# Mutating a minibinder against a DUF1579 domain-containing protein

The target is a DUF1579 domain-containing protein from Sphingomonadales.

Target sequence: MDLTGFWTGTYWYFDHSQPVVPFLANLDDQGGSLSGSISEPDLHFGTGMRLEAILVGLREGRRVNFAKAYDGAGPFAHRVDYNGSLSDDGKVIKGSWYLSGYWGAFEMSRELLELEEPAEESVEATLAMEFELK

Starting binder sequence: SEEEDEEEEEELERKFIAIVERLYEKYGEKDPEVYEAFVEMAYEYYMMLLKKLRRRNARRRRR

Backbone model:
């Protein structure tokens, strides 16, 4: 169940004390080693700023665990642990998040927004063309 | 051909529009600020994909 792709999701606090937060994630799944990026809006200050984060984690079968680390102040600021399960069809991940003293839930769904590669023209062919910067 | 390239771009646009429509149905009136942020982020991703598609198609036409 390769998780590589584009995902849309939301997270929220268990007591619903804060607004629901949307996010986009680009995941790369290399044999269960997860990496990627997450983008979400700063809904508290509404300045048009975007919060950017990296994602690092593991997929073991349907178990999905990752850390979200915001690009921000402090060495440990805004590290959020996510623990979830992949649906049988591989299109939805649901679970919980935890940050020192806070927790809640999340849901994310795979989207069909991607380039369709010709069967003969692989990623290898695309990389080769980039080397021929003539 | 140019017709094939246009069809590929239109398909990508249709996929993006479908996402926007789903986001509107879920958030558009209840949480318009959330909807707007979601669409802005998704549009930027769509534009990145569109640029990649156009580069790939331009390379194919160099013959």
């Amino acid at each position: 169940m390769d998780l590589t792709g584009f995902w849309t999701g939301t997270y929220w606090y268990f007591d619903h004390s804060q607004p629901v937060v949307p996010f986009l994630a680009n995941l790369d799944d290399q044999g269960g080693s997860l990496s990627g990026s997450i983008s979400e809006p700063d809904l508290h200050f509404g300045t048009g700023m975007r919060l950017e984060a990296i994602l690092v984690g593991l997929r073991e079968g349907r178990r999905v665990n990752f850390a979200k680390a915001y690009d921000g102040a402090g060495p440990f600021a805004h590290r959020v642990d996510y623990n979830g399960s992949l649906s049988d069809d591989g299109k939805v991940i649901k679970g919980s998040w935890y940050l020192s003293g806070y927790w809640g839930a999340f849901e994310m769904s795979r989207e069909l927004l991607e380039l369709e590669e010709p069967a003969e023209e692989s990623v290898e062919a695309t990389l080769a063309m980039e080397f021929e910067l003539k | 051909s140019e017709e094939e390239d246009e069809e590929e771009e239109e398909e990508l646009e249709r996929k993006f529009i479908a996402i926007v429509e789903r986001l509107y149905e879920k958030y558009g009136e209840k949480d318009p600020e959330v909807y707007e942020a979601f669409v802005e982020m998704a549009y930027e991703y769509y534009m990145m994909l569109l640029k990649k598609l156009r580069r790939r198609n331009a390379r194919r036409r160099r013959r």

All structures and binding changes here come from a computational model that assesses predicted interfaces, and none is measured.

## Mutant 1: I19V

Ile19, in the binder's first helix, packs against target Glu111 and Leu113. Judged against the reference (the best design so far, here the starting binder), I19V confers improved predicted binding and is carried forward.

Valine keeps both contacts. Binder Lys15 and Phe16 now also reach target Leu113, and binder Arg56 meets target Pro118. The smaller side chain may let this target loop settle closer.

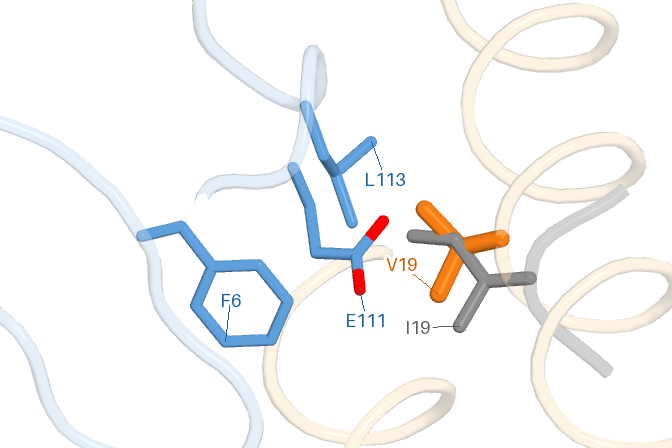
I19V with target Phe6, Glu111 and Leu113; in the close-ups, old side chains are gray, new ones orange and target residues blue. These views use one predicted model apiece and draw its polar contacts as dashes; the text follows the consensus of the predictions, so the two can differ.

## Mutant 2: K26L

Binder Lys26, in the first helix, forms a salt bridge with target Glu107. K26L is predicted to weaken binding greatly and is dropped.

The model cannot place this mutant with confidence. Leucine has no charge to offer glutamate, so losing the ion pair is a plausible cause.

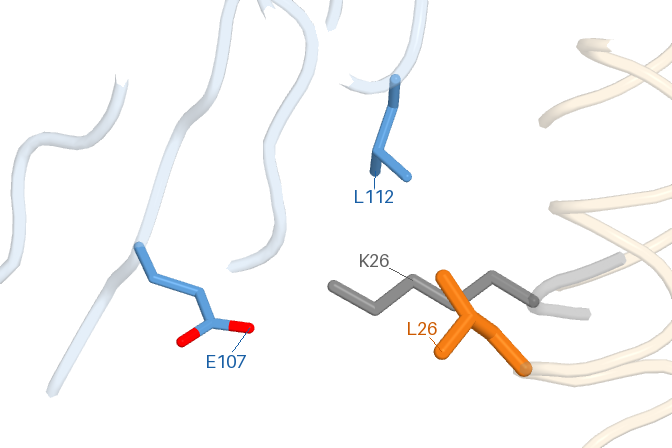
K26L with target Glu107 and Leu112.

## Mutant 3: E11R and D31Q

Binder Glu11, in the first helix, lies near the like charge of target Glu116. Asp31, in the binder's loop, has no stable partner. For the E11R/D31Q mutant, modelled binding improves, and both mutations enter the reference.

Arg11 lies against target Glu116 and forms a salt bridge, while Gln31 grazes target Val20. Binder Val34 gains contact with target Val20, and binder Met41 loses target Ser39. Turning repulsion into attraction is an appealing explanation, but neither mutation is tested alone.

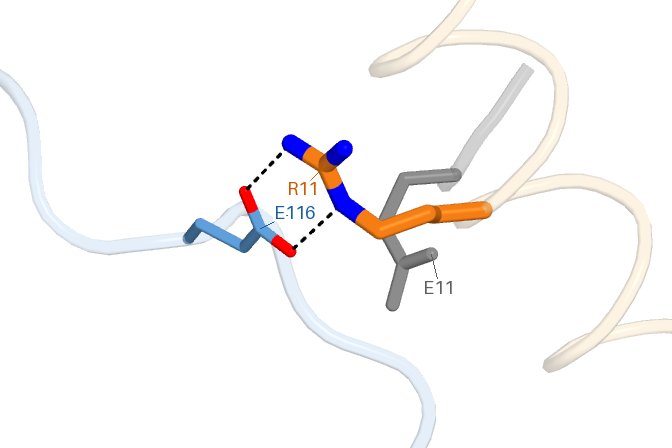
E11R with target Glu116.

## Mutant 4: E44W and Y45F

In the binder's second helix, Glu44 pairs with target Arg50. Tyr45 packs against target Phe6, Asn26 and Leu113 and hydrogen-bonds to that asparagine. Compared with the reference, E44W with Y45F confers greatly diminished predicted binding, so neither is kept.

Trp44 finds no lasting contact. Phe45 preserves the packing but lacks the hydroxyl needed for the hydrogen bond. Either polar loss could matter, as could the bulk of tryptophan.

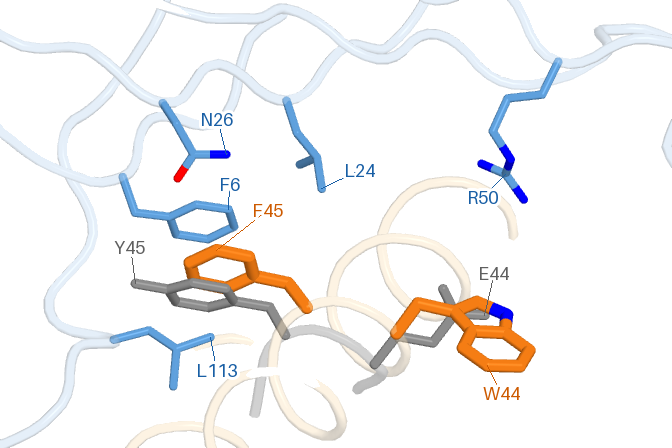
Y45F and E44W with target Phe6, Leu24, Asn26, Arg50 and Leu113.

## Mutant 5: R11E and Y45R

Binder Arg11 pairs with target Glu116, and binder Tyr45 sits among target Phe6, Asn26 and Leu113. Together, R11E and Y45R sharply weaken computed binding, and the reference stands.

Glu11 holds no steady contact, and binder Val19 loses target Leu113. Arg45 still touches target Phe6 and Leu113, and hydrogen-bonds to target Asn26 and the Leu113 backbone. Those bonds may not repay the lost salt bridge or the cost of placing a charge among nonpolar groups.

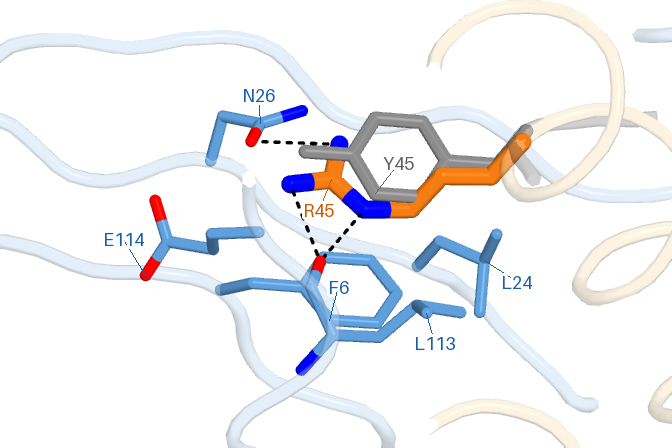
Y45R with target Phe6, Leu24, Asn26, Leu113 and Glu114.

## Mutant 6: K26L

K26L returns, now on a reference that includes Arg11 and Gln31, where binder Lys26 still pairs with target Glu107. For this mutant, predicted binding deteriorates severely, and the lysine stays.

Again no reliable pose emerges. The same result on two backgrounds supports the inference that this salt bridge helps position the binder.

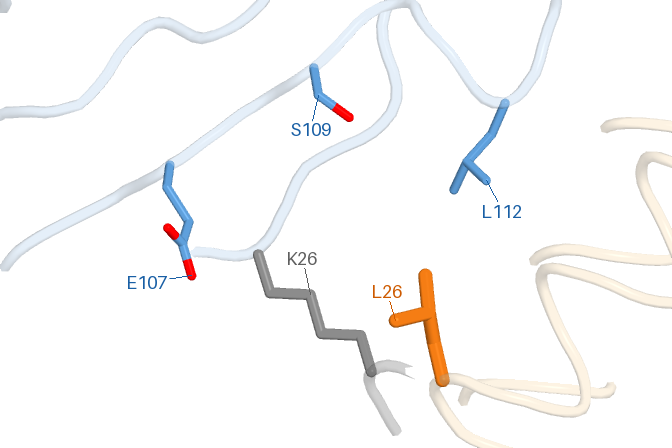
K26L with target Glu107, Ser109 and Leu112.

## Mutant 7: R11K and Y45W

These mutations replace binder Arg11, the partner of target Glu116, and binder Tyr45, which contacts target Phe6, Asn26 and Leu113. Against the reference, the pair confers much poorer modelled binding and is set aside.

Lys11 preserves the salt bridge. Trp45 keeps the packing, adds target Gly5, and hydrogen-bonds to the target's Leu113 backbone instead of Asn26. Binder Lys15 loses target Leu112. With the charge conserved, suspicion falls on the larger ring, though its effect is not isolated.

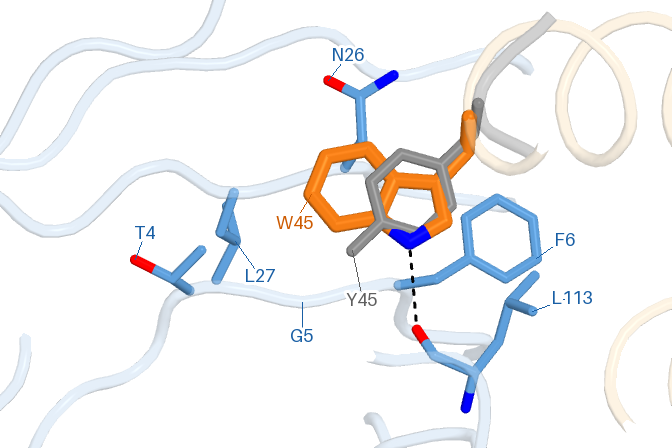
Y45W with target Thr4, Gly5, Phe6, Asn26, Leu27 and Leu113, the old binder overlaid on the new pose.

## Mutant 8: E40Y

Binder Glu40, in the second helix, lies against target Arg50 and forms a salt bridge with it. E40Y is expected to weaken binding substantially and is not retained.

Tyr40 only brushes the arginine. Binder Phe38 gains target Phe23, but binder Lys15, Val19 and Val34 lose target Leu113, Glu111 and Pro22, respectively. Such scattered changes suggest that the ion pair helps align the whole interface.

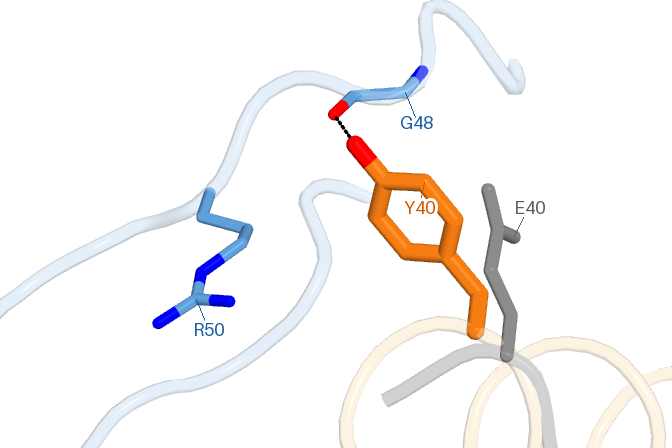
E40Y with target Gly48 and Arg50.

## Mutant 9: F38Y

Phe38, in the binder's second helix, covers target strand residues Thr8, Gly9, Thr10, Pro22 and Leu24. For the F38Y mutant, computed binding deteriorates markedly, so phenylalanine remains.

Tyr38 keeps target Pro22 and Leu24 and hydrogen-bonds to the target's Phe23 backbone, but leaves Thr8, Gly9 and Thr10. Binder Phe16 loses target Leu113, and binder Tyr45 loses its bond to target Asn26. The hydroxyl apparently cannot be accommodated without displacing the ring: a new hydrogen bond can cost more than it returns.

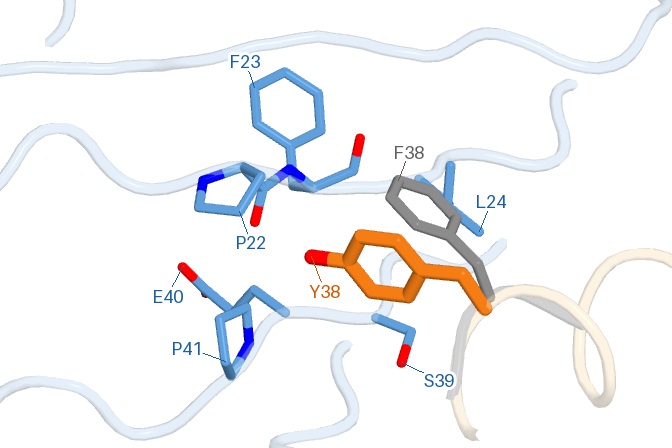
F38Y with target Pro22, Phe23, Leu24, Ser39, Glu40 and Pro41, the old binder overlaid on the new pose.

## Mutant 10: A42L

Binder Ala42, in the second helix, makes only glancing contact with target Leu24. Relative to the reference, A42L confers improved predicted binding and is adopted.

Leu42 packs against target Phe6 and Leu24, probably filling hydrophobic space that a methyl group leaves empty. Binder Tyr45 gains a hydrogen bond to the target's Leu113 backbone and stops packing against target Asn26, while binder Val19 loses target Leu113.

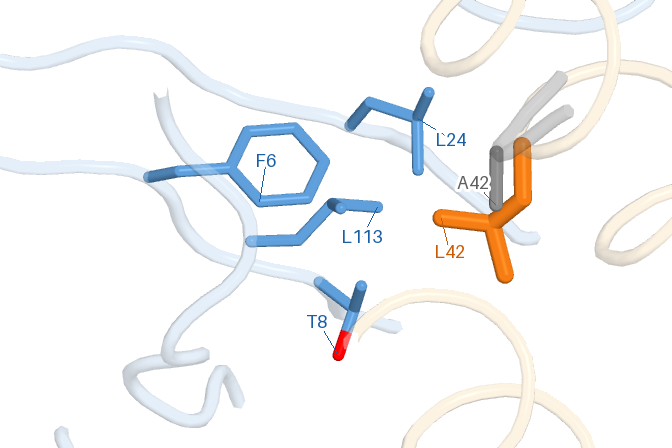
A42L with target Phe6, Thr8, Leu24 and Leu113.

## Mutant 11: L12A

Binder Leu12, in the first helix, rests on target Leu115. L12A weakens modelled binding, so the leucine is retained.

Ala12 just grazes target Leu113. It seems too short to replace the nonpolar contact between the leucines.

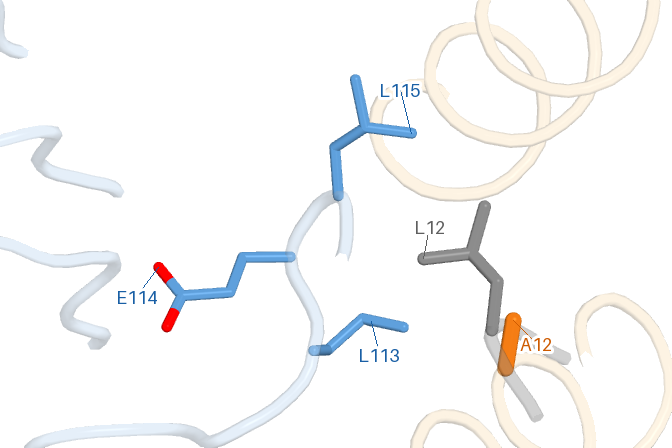
L12A with target Leu113, Glu114 and Leu115.

## Mutant 12: F16M and L23N

In the binder's first helix, Phe16 packs against target Leu113, and Leu23 lightly touches target Thr8. For the F16M/L23N mutant, predicted binding deteriorates, and the reference is unchanged.

Met16 only skims target Leu113, and Asn23 skims target Thr10 and Pro22. Other contacts rearrange: binder Leu12 trades target Leu115 for Leu113, binder Val19 gains target Thr8, and binder Lys15 bonds to the target's Leu112 backbone. Binder Val34 and Phe38 lose target Val20 and Gly9, respectively. Poorer hydrophobic packing from either mutation may be responsible.

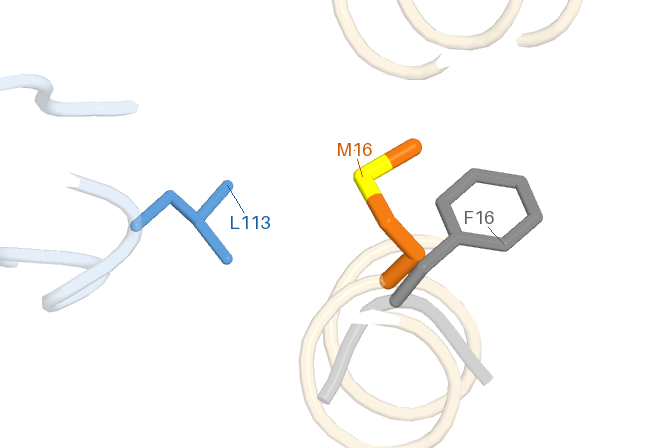
F16M with target Leu113.

## Mutant 13: E44N

Binder Glu44 forms a salt bridge with target Arg50. Judged against the reference, E44N confers essentially no change in computed binding and is not carried forward.

Asn44 hardly reaches the arginine, so this bridge looks dispensable, perhaps because binder Glu40 also pairs with it. The large drop for E44W/Y45F therefore probably involves more than losing this charge.

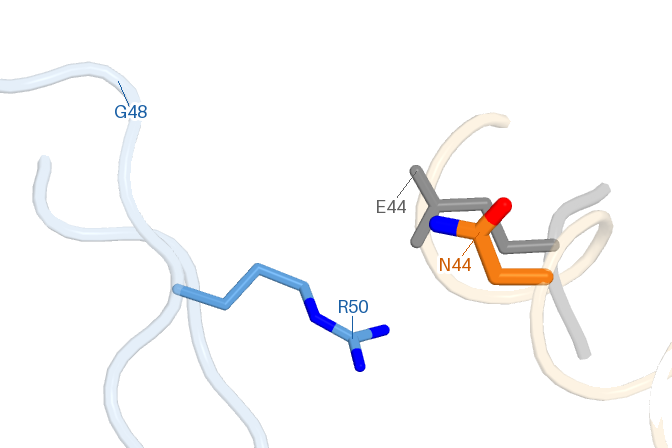
E44N with target Gly48 and Arg50.

## Mutant 14: R11E and L23P

Binder Arg11 pairs with target Glu116, while binder Leu23 sits in light contact with target Thr8. R11E with L23P is predicted to weaken binding greatly, and both are discarded.

Neither new residue holds a steady contact. Binder Tyr27 gains target Val20, but binder Lys15 loses target Leu112, binder Glu40 its bridge to target Arg50, and binder Tyr45 its backbone bond to target Leu113. Proline lacks the amide hydrogen a helix needs and may distort it, while the charge reversal could add its own penalty.

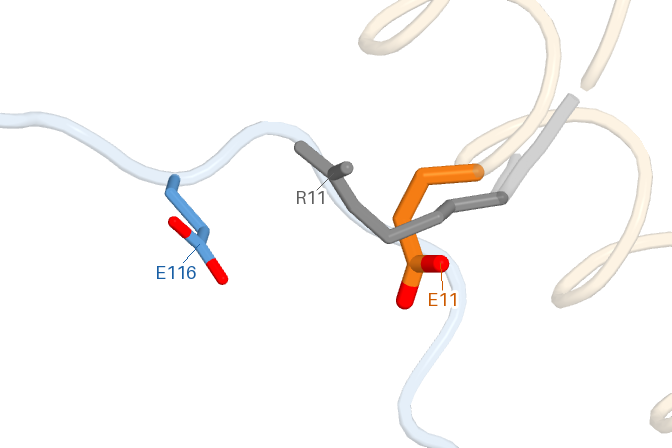
R11E with target Glu116.

## Mutant 15: R22L

Binder Arg22, in the first helix, hydrogen-bonds to target Thr8 and forms a salt bridge with target Glu111. For the R22L mutant, expected binding deteriorates sharply, and arginine stays.

The predicted complex is too uncertain to read contacts from. Leucine can make neither polar interaction, so the mutation likely removes an anchor.

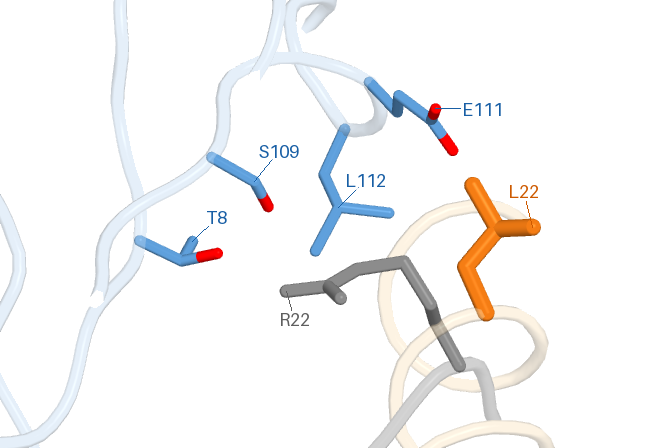
R22L with target Thr8, Ser109, Glu111 and Leu112.

## Mutant 16: Y27Q

Tyr27, in the binder's first helix, packs against target Thr10. Compared with the reference, Y27Q confers diminished modelled binding and is left out.

Gln27 makes only slight contact with the threonine, although binder Gln31 now packs against target Val20. A flexible amide probably covers this strand less well than a flat ring.

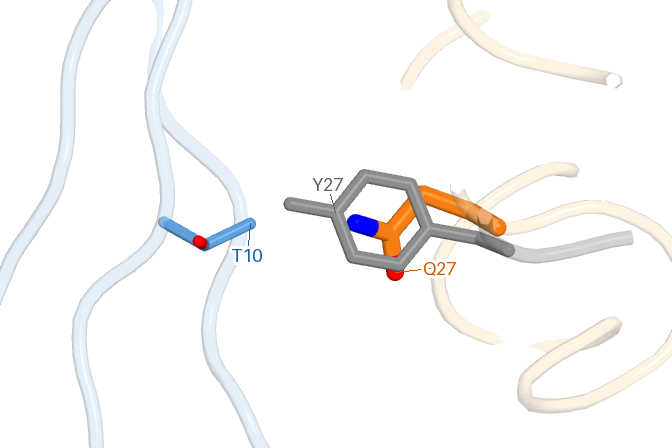
Y27Q with target Thr10.

## Mutant 17: V34N

Binder Val34, in the second helix, contacts target Val20. V34N severely weakens predicted binding and is not kept.

The model finds no dependable binding pose. Asparagine is similar in size but polar, and shielding its amide from water beside a nonpolar partner is likely costly.

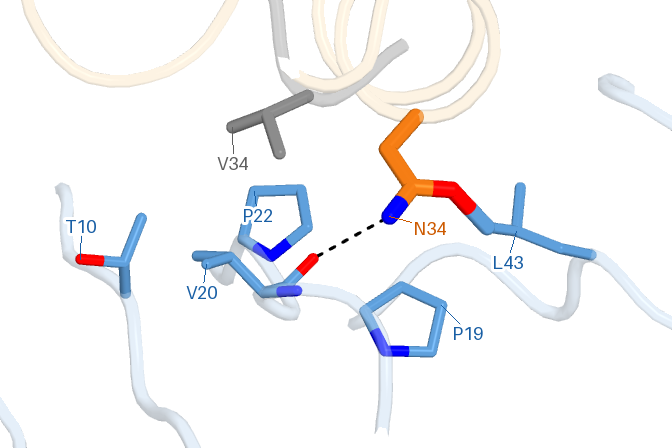
V34N with target Thr10, Pro19, Val20, Pro22 and Leu43.

## Mutant 18: F38R and E40D

Binder Phe38 lies across target Thr8, Gly9, Thr10, Pro22 and Leu24, and binder Glu40 pairs with target Arg50. For the F38R/E40D mutant, computed binding deteriorates greatly, and the reference holds.

No trustworthy pose is available. Arginine would bring charge onto an uncharged patch, while aspartate keeps the negative charge but shortens its reach. Their effects cannot be separated.

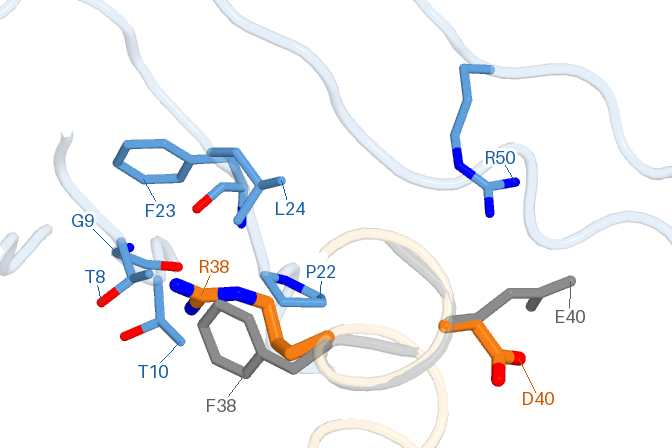
F38R and E40D with target Thr8, Gly9, Thr10, Pro22, Phe23, Leu24 and Arg50, the mutant overlaid on the earlier design's pose.

## The final design

The best design is mutant 10, carrying E11R, I19V, D31Q and A42L. It has a confidently modelled interface and is predicted to bind far better than the starting binder.

Final binder sequence: SEEEDEEEEERLERKFIAVVERLYEKYGEKQPEVYEAFVEMLYEYYMMLLKKLRRRNARRRRR

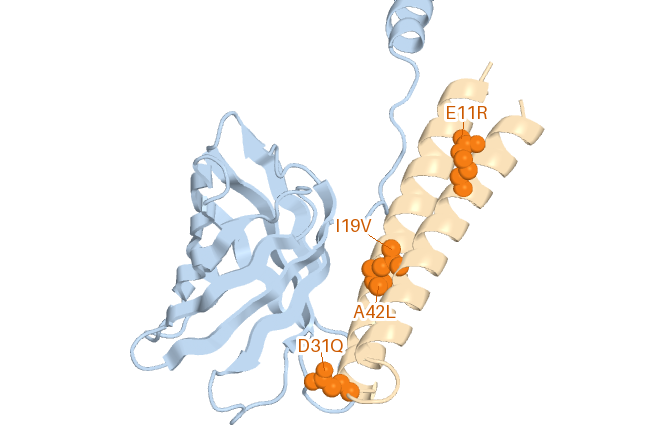
The whole final complex, with the target pale blue, the binder pale orange and side chains that differ from the start as orange spheres.

## What this target wants from a binder

The predictions favor nonpolar cover over the target's strands. Binder Phe38 spans target Thr8 to Thr10, Pro22 and Leu24, and binder Leu42 reaches target Phe6 and Leu24. Binder Met41, never mutated, packs alongside. At the edge, the model prefers an aromatic ring at binder position 27 and a small hydrophobe at 34. Tyrosine is the safest choice at 45, although every replacement comes with a second mutation.

Along the target loop from Glu111 to Pro118, the model favors leucine at binder position 12 and valine over isoleucine at 19. Binder Phe16, Leu49 and Leu53 add hydrophobic packing there.

The predictions also favor complementary charges: binder Arg22 for target Glu111, binder Lys26 for target Glu107, binder Glu40 for target Arg50, and probably binder Arg11 for target Glu116. Binder Glu44 appears less important.

They disfavor uncharged replacements at binder positions 22, 26 and 40, added polarity at 34 or 38, and trimming position 12 to alanine. An acid at 11 and a proline at 23 are also suspect, on evidence from double mutants.